Designing a nanobody against a DUF4168 domain protein

How does a binder grip a surface that is partly oily and partly polar? The site on this target, a DUF4168 domain-containing protein from Acetobacteraceae, is mostly helical, with leucines, isoleucines and alanines lying among glutamines, glutamates and arginines. A nanobody has to cover nonpolar surface while leaving polar groups with partners or access to water. All structures here are modeled, so every effect on binding is a prediction, not a measurement.

Target sequence: MENDMASFQTGNSGDAQPGSRPDNDMVSRVGVAAGKIALIQQEFTIQAQAETESDAREALAARARADAERAIDEQGISIQDYNAVLTAAETDKDLEQRLLEAAREVI

Starting nanobody: QVQLVESGGGLVQAGGTLKLSCAASGSTSSIFMMAWYRQAPGKQRELVASIILNGNIYYADSVKGRFTISKDNAENTLYLRMNSLKPEDTAVYYCKAQLLFRIDPDDYWGQGTQVTVSS

The two are predicted to dock like this:
């Protein structure tokens, strides 16, 4: 009975402030996906360099986007969560650094 | 938003050396890839070299062994050192950046710097 009131009334239960920062697991997953996406984009750039026809180039771009979306999905995160973490990193240098470190682990 | 400003272009004799710089400013925290492209008159813009955040580097075959790409992360500046320049390297050189949060990224481009190699 009394525990409901503590939980309801904003007790410090170890939860972070809503929307303030992603946890370490989320940062790691987003960073890994970002690293894989960097590799996908580099490969697309190389392949697109050799392609002179616009339809074929568009197909390469569509494939690269699908591969990027799969990399995010394979980390068990939504595209929305992925984007939210990257947006947060624009104003949080510590978060940015942690994401870059995780992305560097992808080889 | 990212702004890119190239510098260091100019006129040089064949066999010469130039170093291009590209200063990035604005929301640079999420840049995951930077690259140099070039465009000769009447031709499509072509990739010259690229570097991604893990340090992986790509060079086009036409410049491999002659050009060196590097990035100074503290100053957010991309470089291209061009050695043994040939007349066929004559082009406008463009800097490009891509951000991490782009699934289907919009490219950020500089205005370009002219490199002219006389024979």

Residues are numbered sequentially along each chain, not by an antibody scheme. Substitutions are always in the binder, and each variant is built on and compared with the baseline, the best design so far.

What happens when Ile52, a CDR2 residue resting against target Gln42, changes to Thr? The variant scores level with the baseline, which stays. The model cannot place it confidently on the target, so there are no contacts to explain the tie.

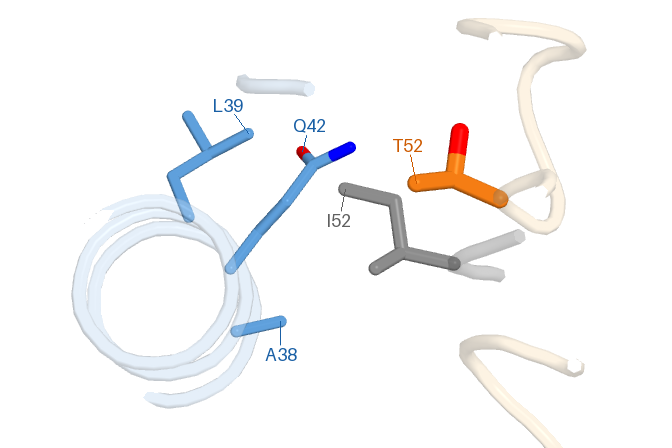
Ile52 to Thr near target Ala38, Leu39 and Gln42, with the old side chain gray, the new one orange and target residues blue. Only one of the repeated predictions is pictured each time, with dashes for its possible hydrogen bonds; the text counts only contacts that most of the models share.

How about Ser29 to Asn, Ile52 to Pro, Asn56 to Ser and Asp104 to Asn together? Ser29 in CDR1 grazes target Glu96, Ile52 and Asn56 meet target Gln42, the latter only lightly, and Asp104 in CDR3 forms a salt bridge with target Arg65. Predicted affinity hardly moves, and the baseline stays. The binder shifts: Pro52 still meets Gln42, but neutral Asn104 lies against target Ala6 and Gln9. New contacts, such as Phe32 with target Ile107, may offset the lost salt bridge.

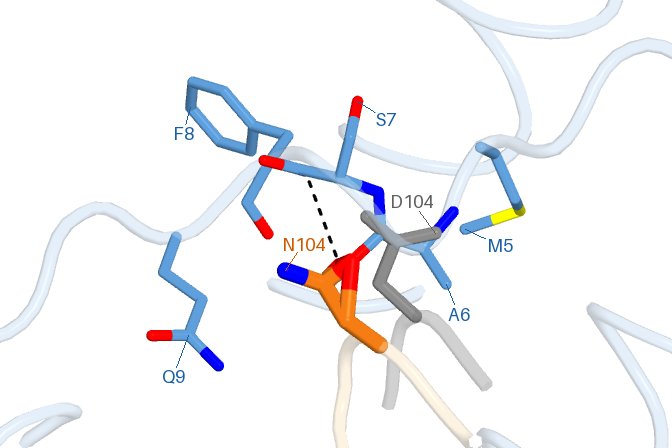
Asp104 to Asn near target Met5, Ala6, Phe8 and Gln9, with the old binder overlaid on the new pose.

What follows from Phe32 to Ile, Asn54 to Gly, Tyr58 to Ile and Phe101 to His? Phe32 covers target Ala38 and Gln41, Asn54 brushes target Arg104, Tyr58 lies on target Ile46, and Phe101 on target Leu86. This variant is less likely to bind, by the model, and has no reliable pose. Changing three aromatic contacts at once may cost too much packing, but no single substitution can be blamed.

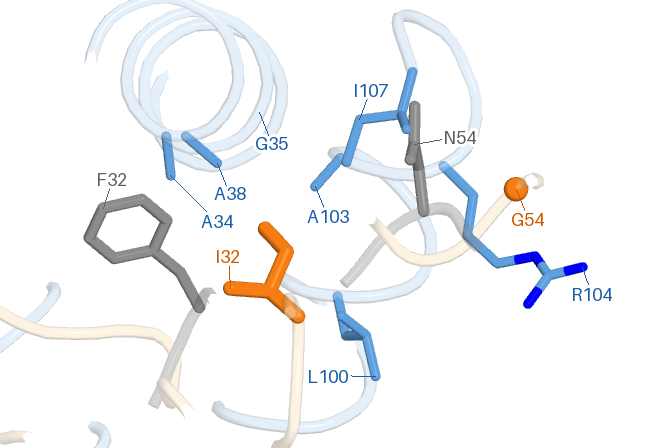
Phe32 to Ile and Asn54 to Gly near target Ala34, Ala38, Leu100 and Arg104.

What does Phe101 to Gln do alone, where the CDR3 ring meets target Leu86? Predicted affinity falls, and no dependable pose emerges. An amide is probably a poor replacement for a nonpolar ring beside a leucine.

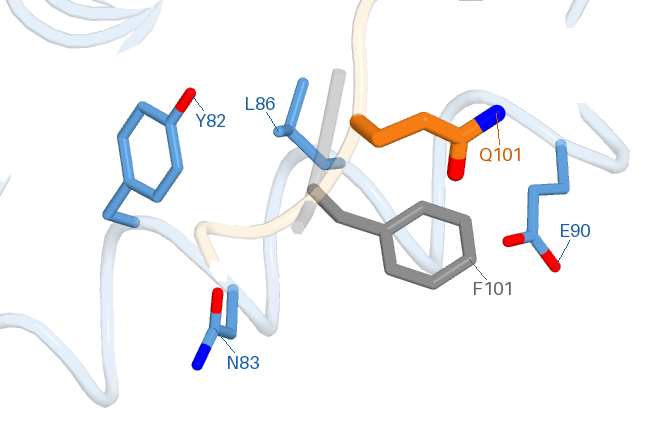
Phe101 to Gln near target Tyr82, Asn83, Leu86 and Glu90.

And Phe101 to Arg, given that target Glu90 lies near the ring's contact with Leu86? The substitution is predicted to weaken binding, and the pose is again uncertain. Any attraction to the glutamate apparently fails to repay the cost of putting a charge by the leucine.

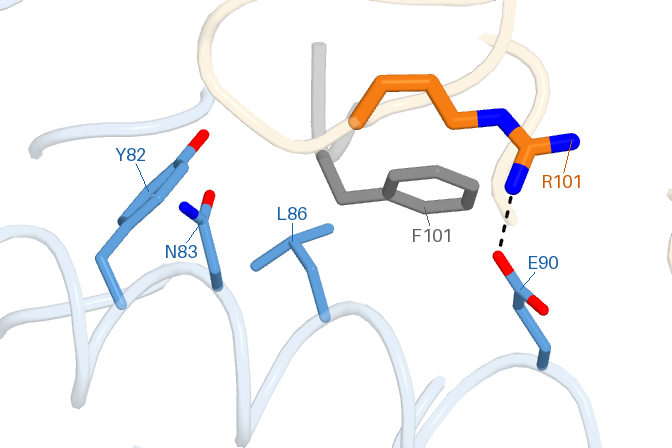
Phe101 to Arg near target Tyr82, Asn83, Leu86 and Glu90.

How does Phe101 to Tyr fare, keeping the ring that meets target Leu86 and adding a hydroxyl? It scores below the baseline, without a trustworthy pose. Even one polar group seems unwelcome here, though the added length could also matter.

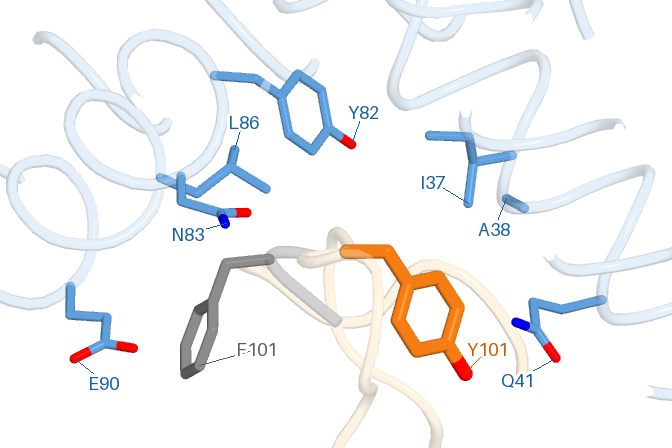
Phe101 to Tyr near target Ile37, Gln41, Tyr82 and Leu86.

What comes of Ser30 to Leu, Met33 to Leu, Asn56 to Leu and Phe101 to Leu? Ser30 and Met33 in CDR1 just reach target Glu96 and Thr45, respectively, Asn56 skims target Gln42, and Phe101 rests on target Leu86. Predicted affinity rises, and this variant becomes the baseline. Leu30 now lies against target Ala89 and Glu90. Leu33 and Leu56 both press on Gln42, with Leu56 adding a backbone hydrogen bond, while Leu101 only grazes target Tyr82 and Leu86. Turning glancing contacts into closer packing plausibly helps, but the credit belongs to the group.

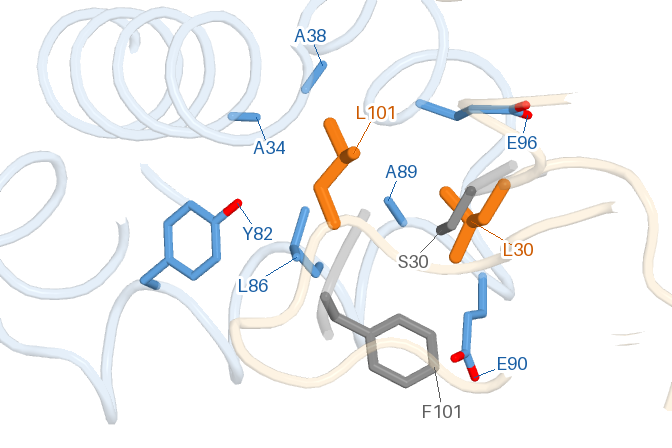
Phe101 to Leu and Ser30 to Leu near target Tyr82, Leu86, Ala89, Glu90 and Glu96.

What is the effect of Tyr58 to Asn, at the CDR2 contact with target Ile46? The variant scores far below the baseline and cannot be placed with confidence. A short amide probably cannot cover the isoleucine as a broad ring does.

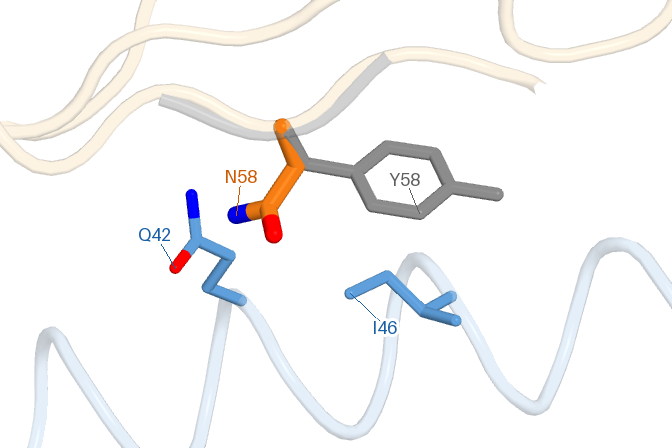
Tyr58 to Asn near target Gln42 and Ile46, with the variant overlaid on the earlier pose.

What about Phe32 to Leu, where the ring in this baseline sits against target Leu100? The variant is more likely to bind, by the model, and takes over as the baseline. Leu32 settles on target Ala38 and Gln41, and binder Arg102 gains contact with target Asn83. The smaller, still nonpolar side chain may fit this helix face more comfortably.

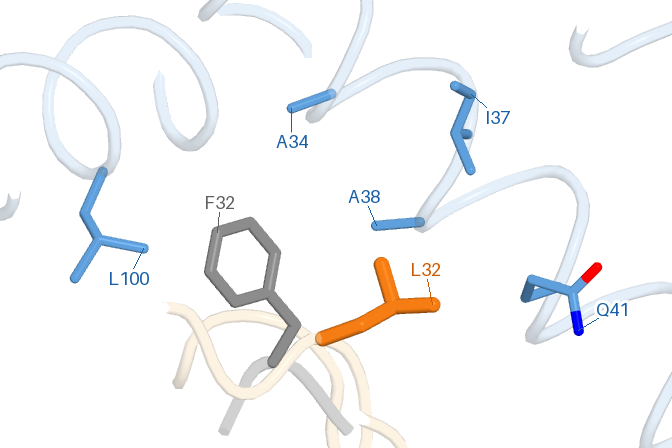
Phe32 to Leu near target Ile37, Ala38, Gln41 and Leu100.

How does Asp104 to Trp play out, exchanging the salt bridge with target Arg65 for a large ring? Predicted affinity falls, so Asp stays. Trp104 spreads over target Ile40, Gln41, Ala64, Arg65 and Ala68, but Leu32 loses target Gln41, and framework Leu47 loses target Ile46 and Gln49. The extra surface seems not to make up for the charge pair and the packing lost elsewhere.

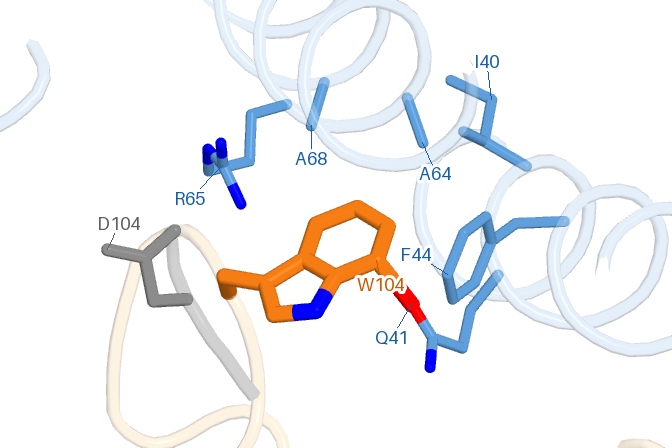
Asp104 to Trp near target Ile40, Gln41, Ala64, Arg65 and Ala68.

Where do Leu32 to Asn, Ser50 to Tyr, Gly55 to Tyr and Ile57 to Thr lead? Leu32 covers target Ala38 and Gln41. In CDR2, Ser50 hydrogen bonds to target Gln42, Gly55 skims target Ile107, and Ile57 skims Gln42. The set is predicted to weaken binding greatly, and no reliable pose remains. A polar residue at 32 or crowding by the tyrosines could be responsible, but the effects cannot be separated.

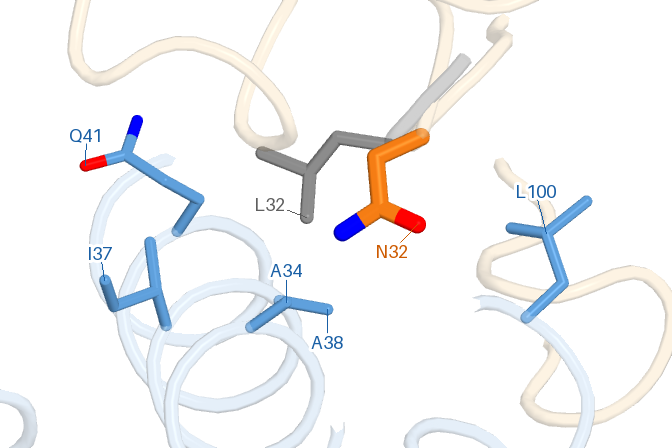
Leu32 to Asn near target Ile37, Ala38 and Gln41, with the variant overlaid on the earlier pose.

What results from Leu30 to Ser, Gln98 to Arg, Leu101 to Phe and Asp104 to Glu? Leu30 now nestles among target Leu86, Glu96, Leu99 and Leu100, with a backbone hydrogen bond to Glu96. In CDR3, Gln98 meets target Gln41, Leu101 meets target Glu90, and Asp104 pairs with target Arg65. The variant scores below the baseline. Arg98 hydrogen bonds to Gln41, and Phe101 reaches target Ala34, Leu86, Leu100 and Ala103. However, Ser30 makes only faint contact, Glu104 touches Arg65 without a salt bridge, and Leu32 leaves target Ala38 and Gln41. Together, these losses probably outweigh the gains.

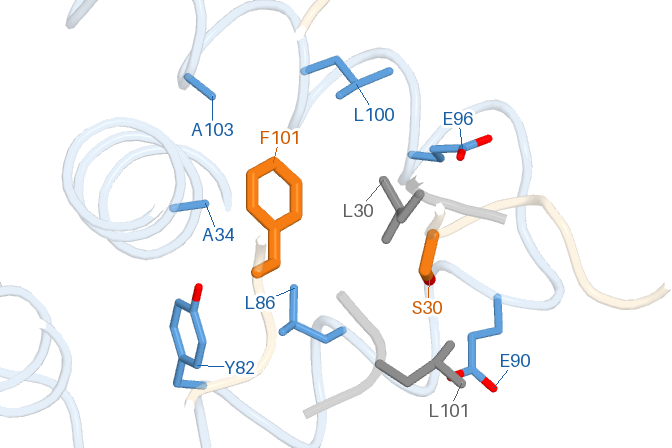
Leu101 to Phe and Leu30 to Ser near target Leu86, Glu90, Glu96 and Leu100, with the old binder overlaid on the new pose.

How do Ser29 to Asn, Leu30 to Met, binder Leu100 to Trp and Leu101 to His combine? Ser29 and Leu101 both lie against target Glu90, Leu30 occupies the patch around target Leu86, and the binder's Leu100 covers target Ala34 and Ile37. Predicted affinity falls sharply. Trp100 reaches target Leu86, Leu99 and Leu100, where Leu30 sat, while Met30 meets Leu86 and Glu90, and His101 makes little contact. In CDR2, Leu53 and Leu56 lose packing. The bulky ring may displace its neighbors, and polar His101 may add to the cost, though neither is tested alone.

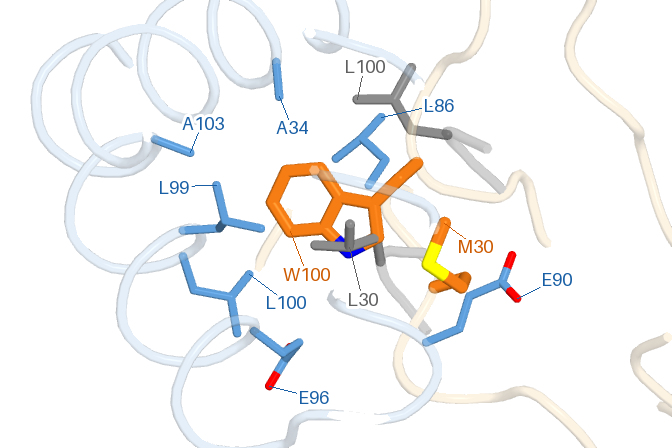
Binder Leu100 to Trp and Leu30 to Met near target Ala34, Leu86, Leu99 and Leu100.

What does Ile57 to Thr do by itself, at a position that scarcely reaches target Gln42? It is predicted to strengthen binding and gives a new baseline. Thr57 touches just as lightly, so its own contacts do not explain the gain. Elsewhere, Asn54 gains a hydrogen bond to the backbone of target Val106, Leu32 reaches target Ile37, and binder Leu100 reaches target Tyr82, while contacts with target Ile107 and Asn83 are lost. The loops may have settled differently. Notice that this same substitution was part of a combination that scored poorly.

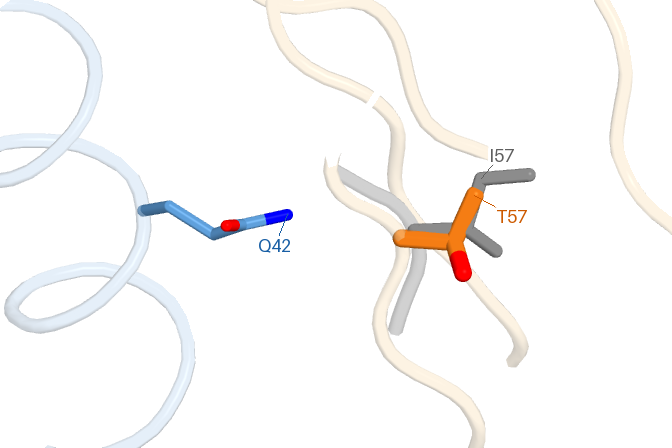
Ile57 to Thr near target Gln42.

What about Leu101 to Met, where the leucine now brushes target Asn83, Leu86 and Glu90? Predicted affinity is about unchanged, and Leu stays. Met101 rests on target Thr87, while binder Leu100 loses target Tyr82. The position seems to tolerate another nonpolar side chain.

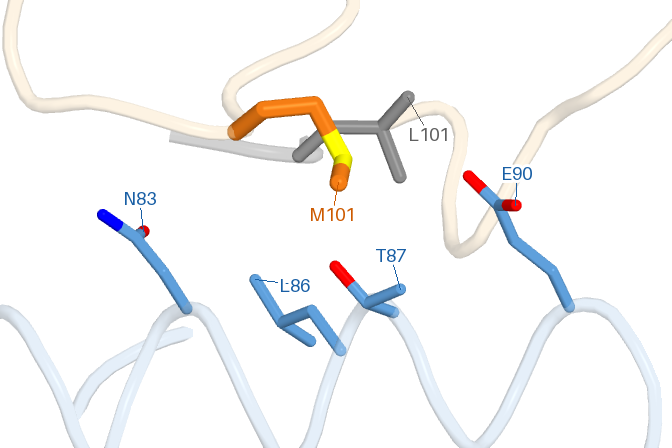
Leu101 to Met near target Asn83, Leu86, Thr87 and Glu90.

How does Tyr58 to Asn behave in this baseline, with the ring still on target Ile46? The variant is far less likely to bind, by the model, and again lacks a dependable pose. The repeat suggests that this contact matters in both backgrounds.

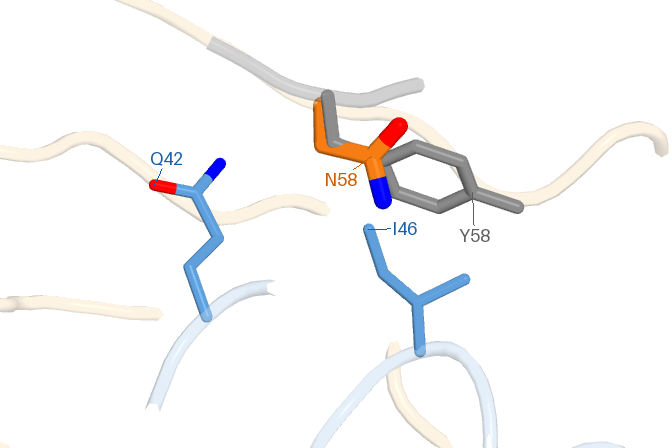
Tyr58 to Asn near target Gln42 and Ile46.

The best design carries Ser30 to Leu, Phe32 to Leu, Met33 to Leu, Asn56 to Leu, Ile57 to Thr and Phe101 to Leu. It scores far above the start, and its predicted interface is moderately confident.

Final nanobody: QVQLVESGGGLVQAGGTLKLSCAASGSTSLILLMAWYRQAPGKQRELVASIILNGLTYYADSVKGRFTISKDNAENTLYLRMNSLKPEDTAVYYCKAQLLLRIDPDDYWGQGTQVTVSS

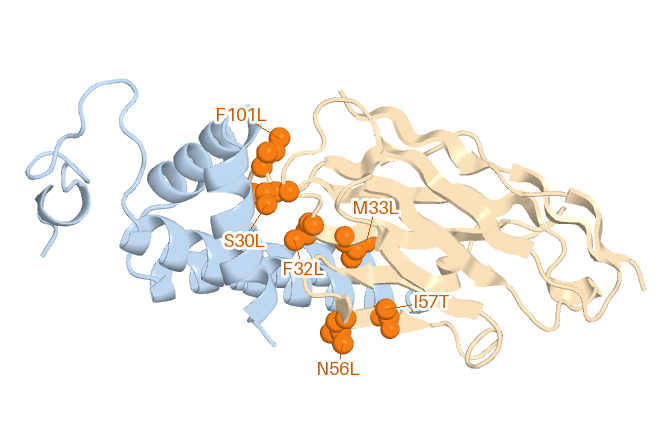
The final complex, with the target pale blue, the binder pale orange and side chains that differ from the start as orange spheres.

The predictions favor medium-sized nonpolar side chains across these helices. Binder Leu32 suits target Ile37, Ala38 and Gln41, a choice supported by a single substitution. Binder Leu30 and Leu100 cover the region around target Leu86, and Leu33 meets target Gln42, though these were only varied in groups. The clearest preference is for Tyr58 over target Ile46, beside framework Leu47 on target Thr45, Ile46 and Gln49.

Polar contacts complete the modeled interface: binder Ser50 and Leu56 hydrogen bond to target Gln42, Asn54 to the backbone of target Val106, and Asp104 pairs with target Arg65. At the edge, Thr is favored over Ile at binder position 57. The predictions argue against a small amide at 58, polar or charged groups at 101, where Leu and Met serve about equally, and Trp at 104, even though it touches more of the target.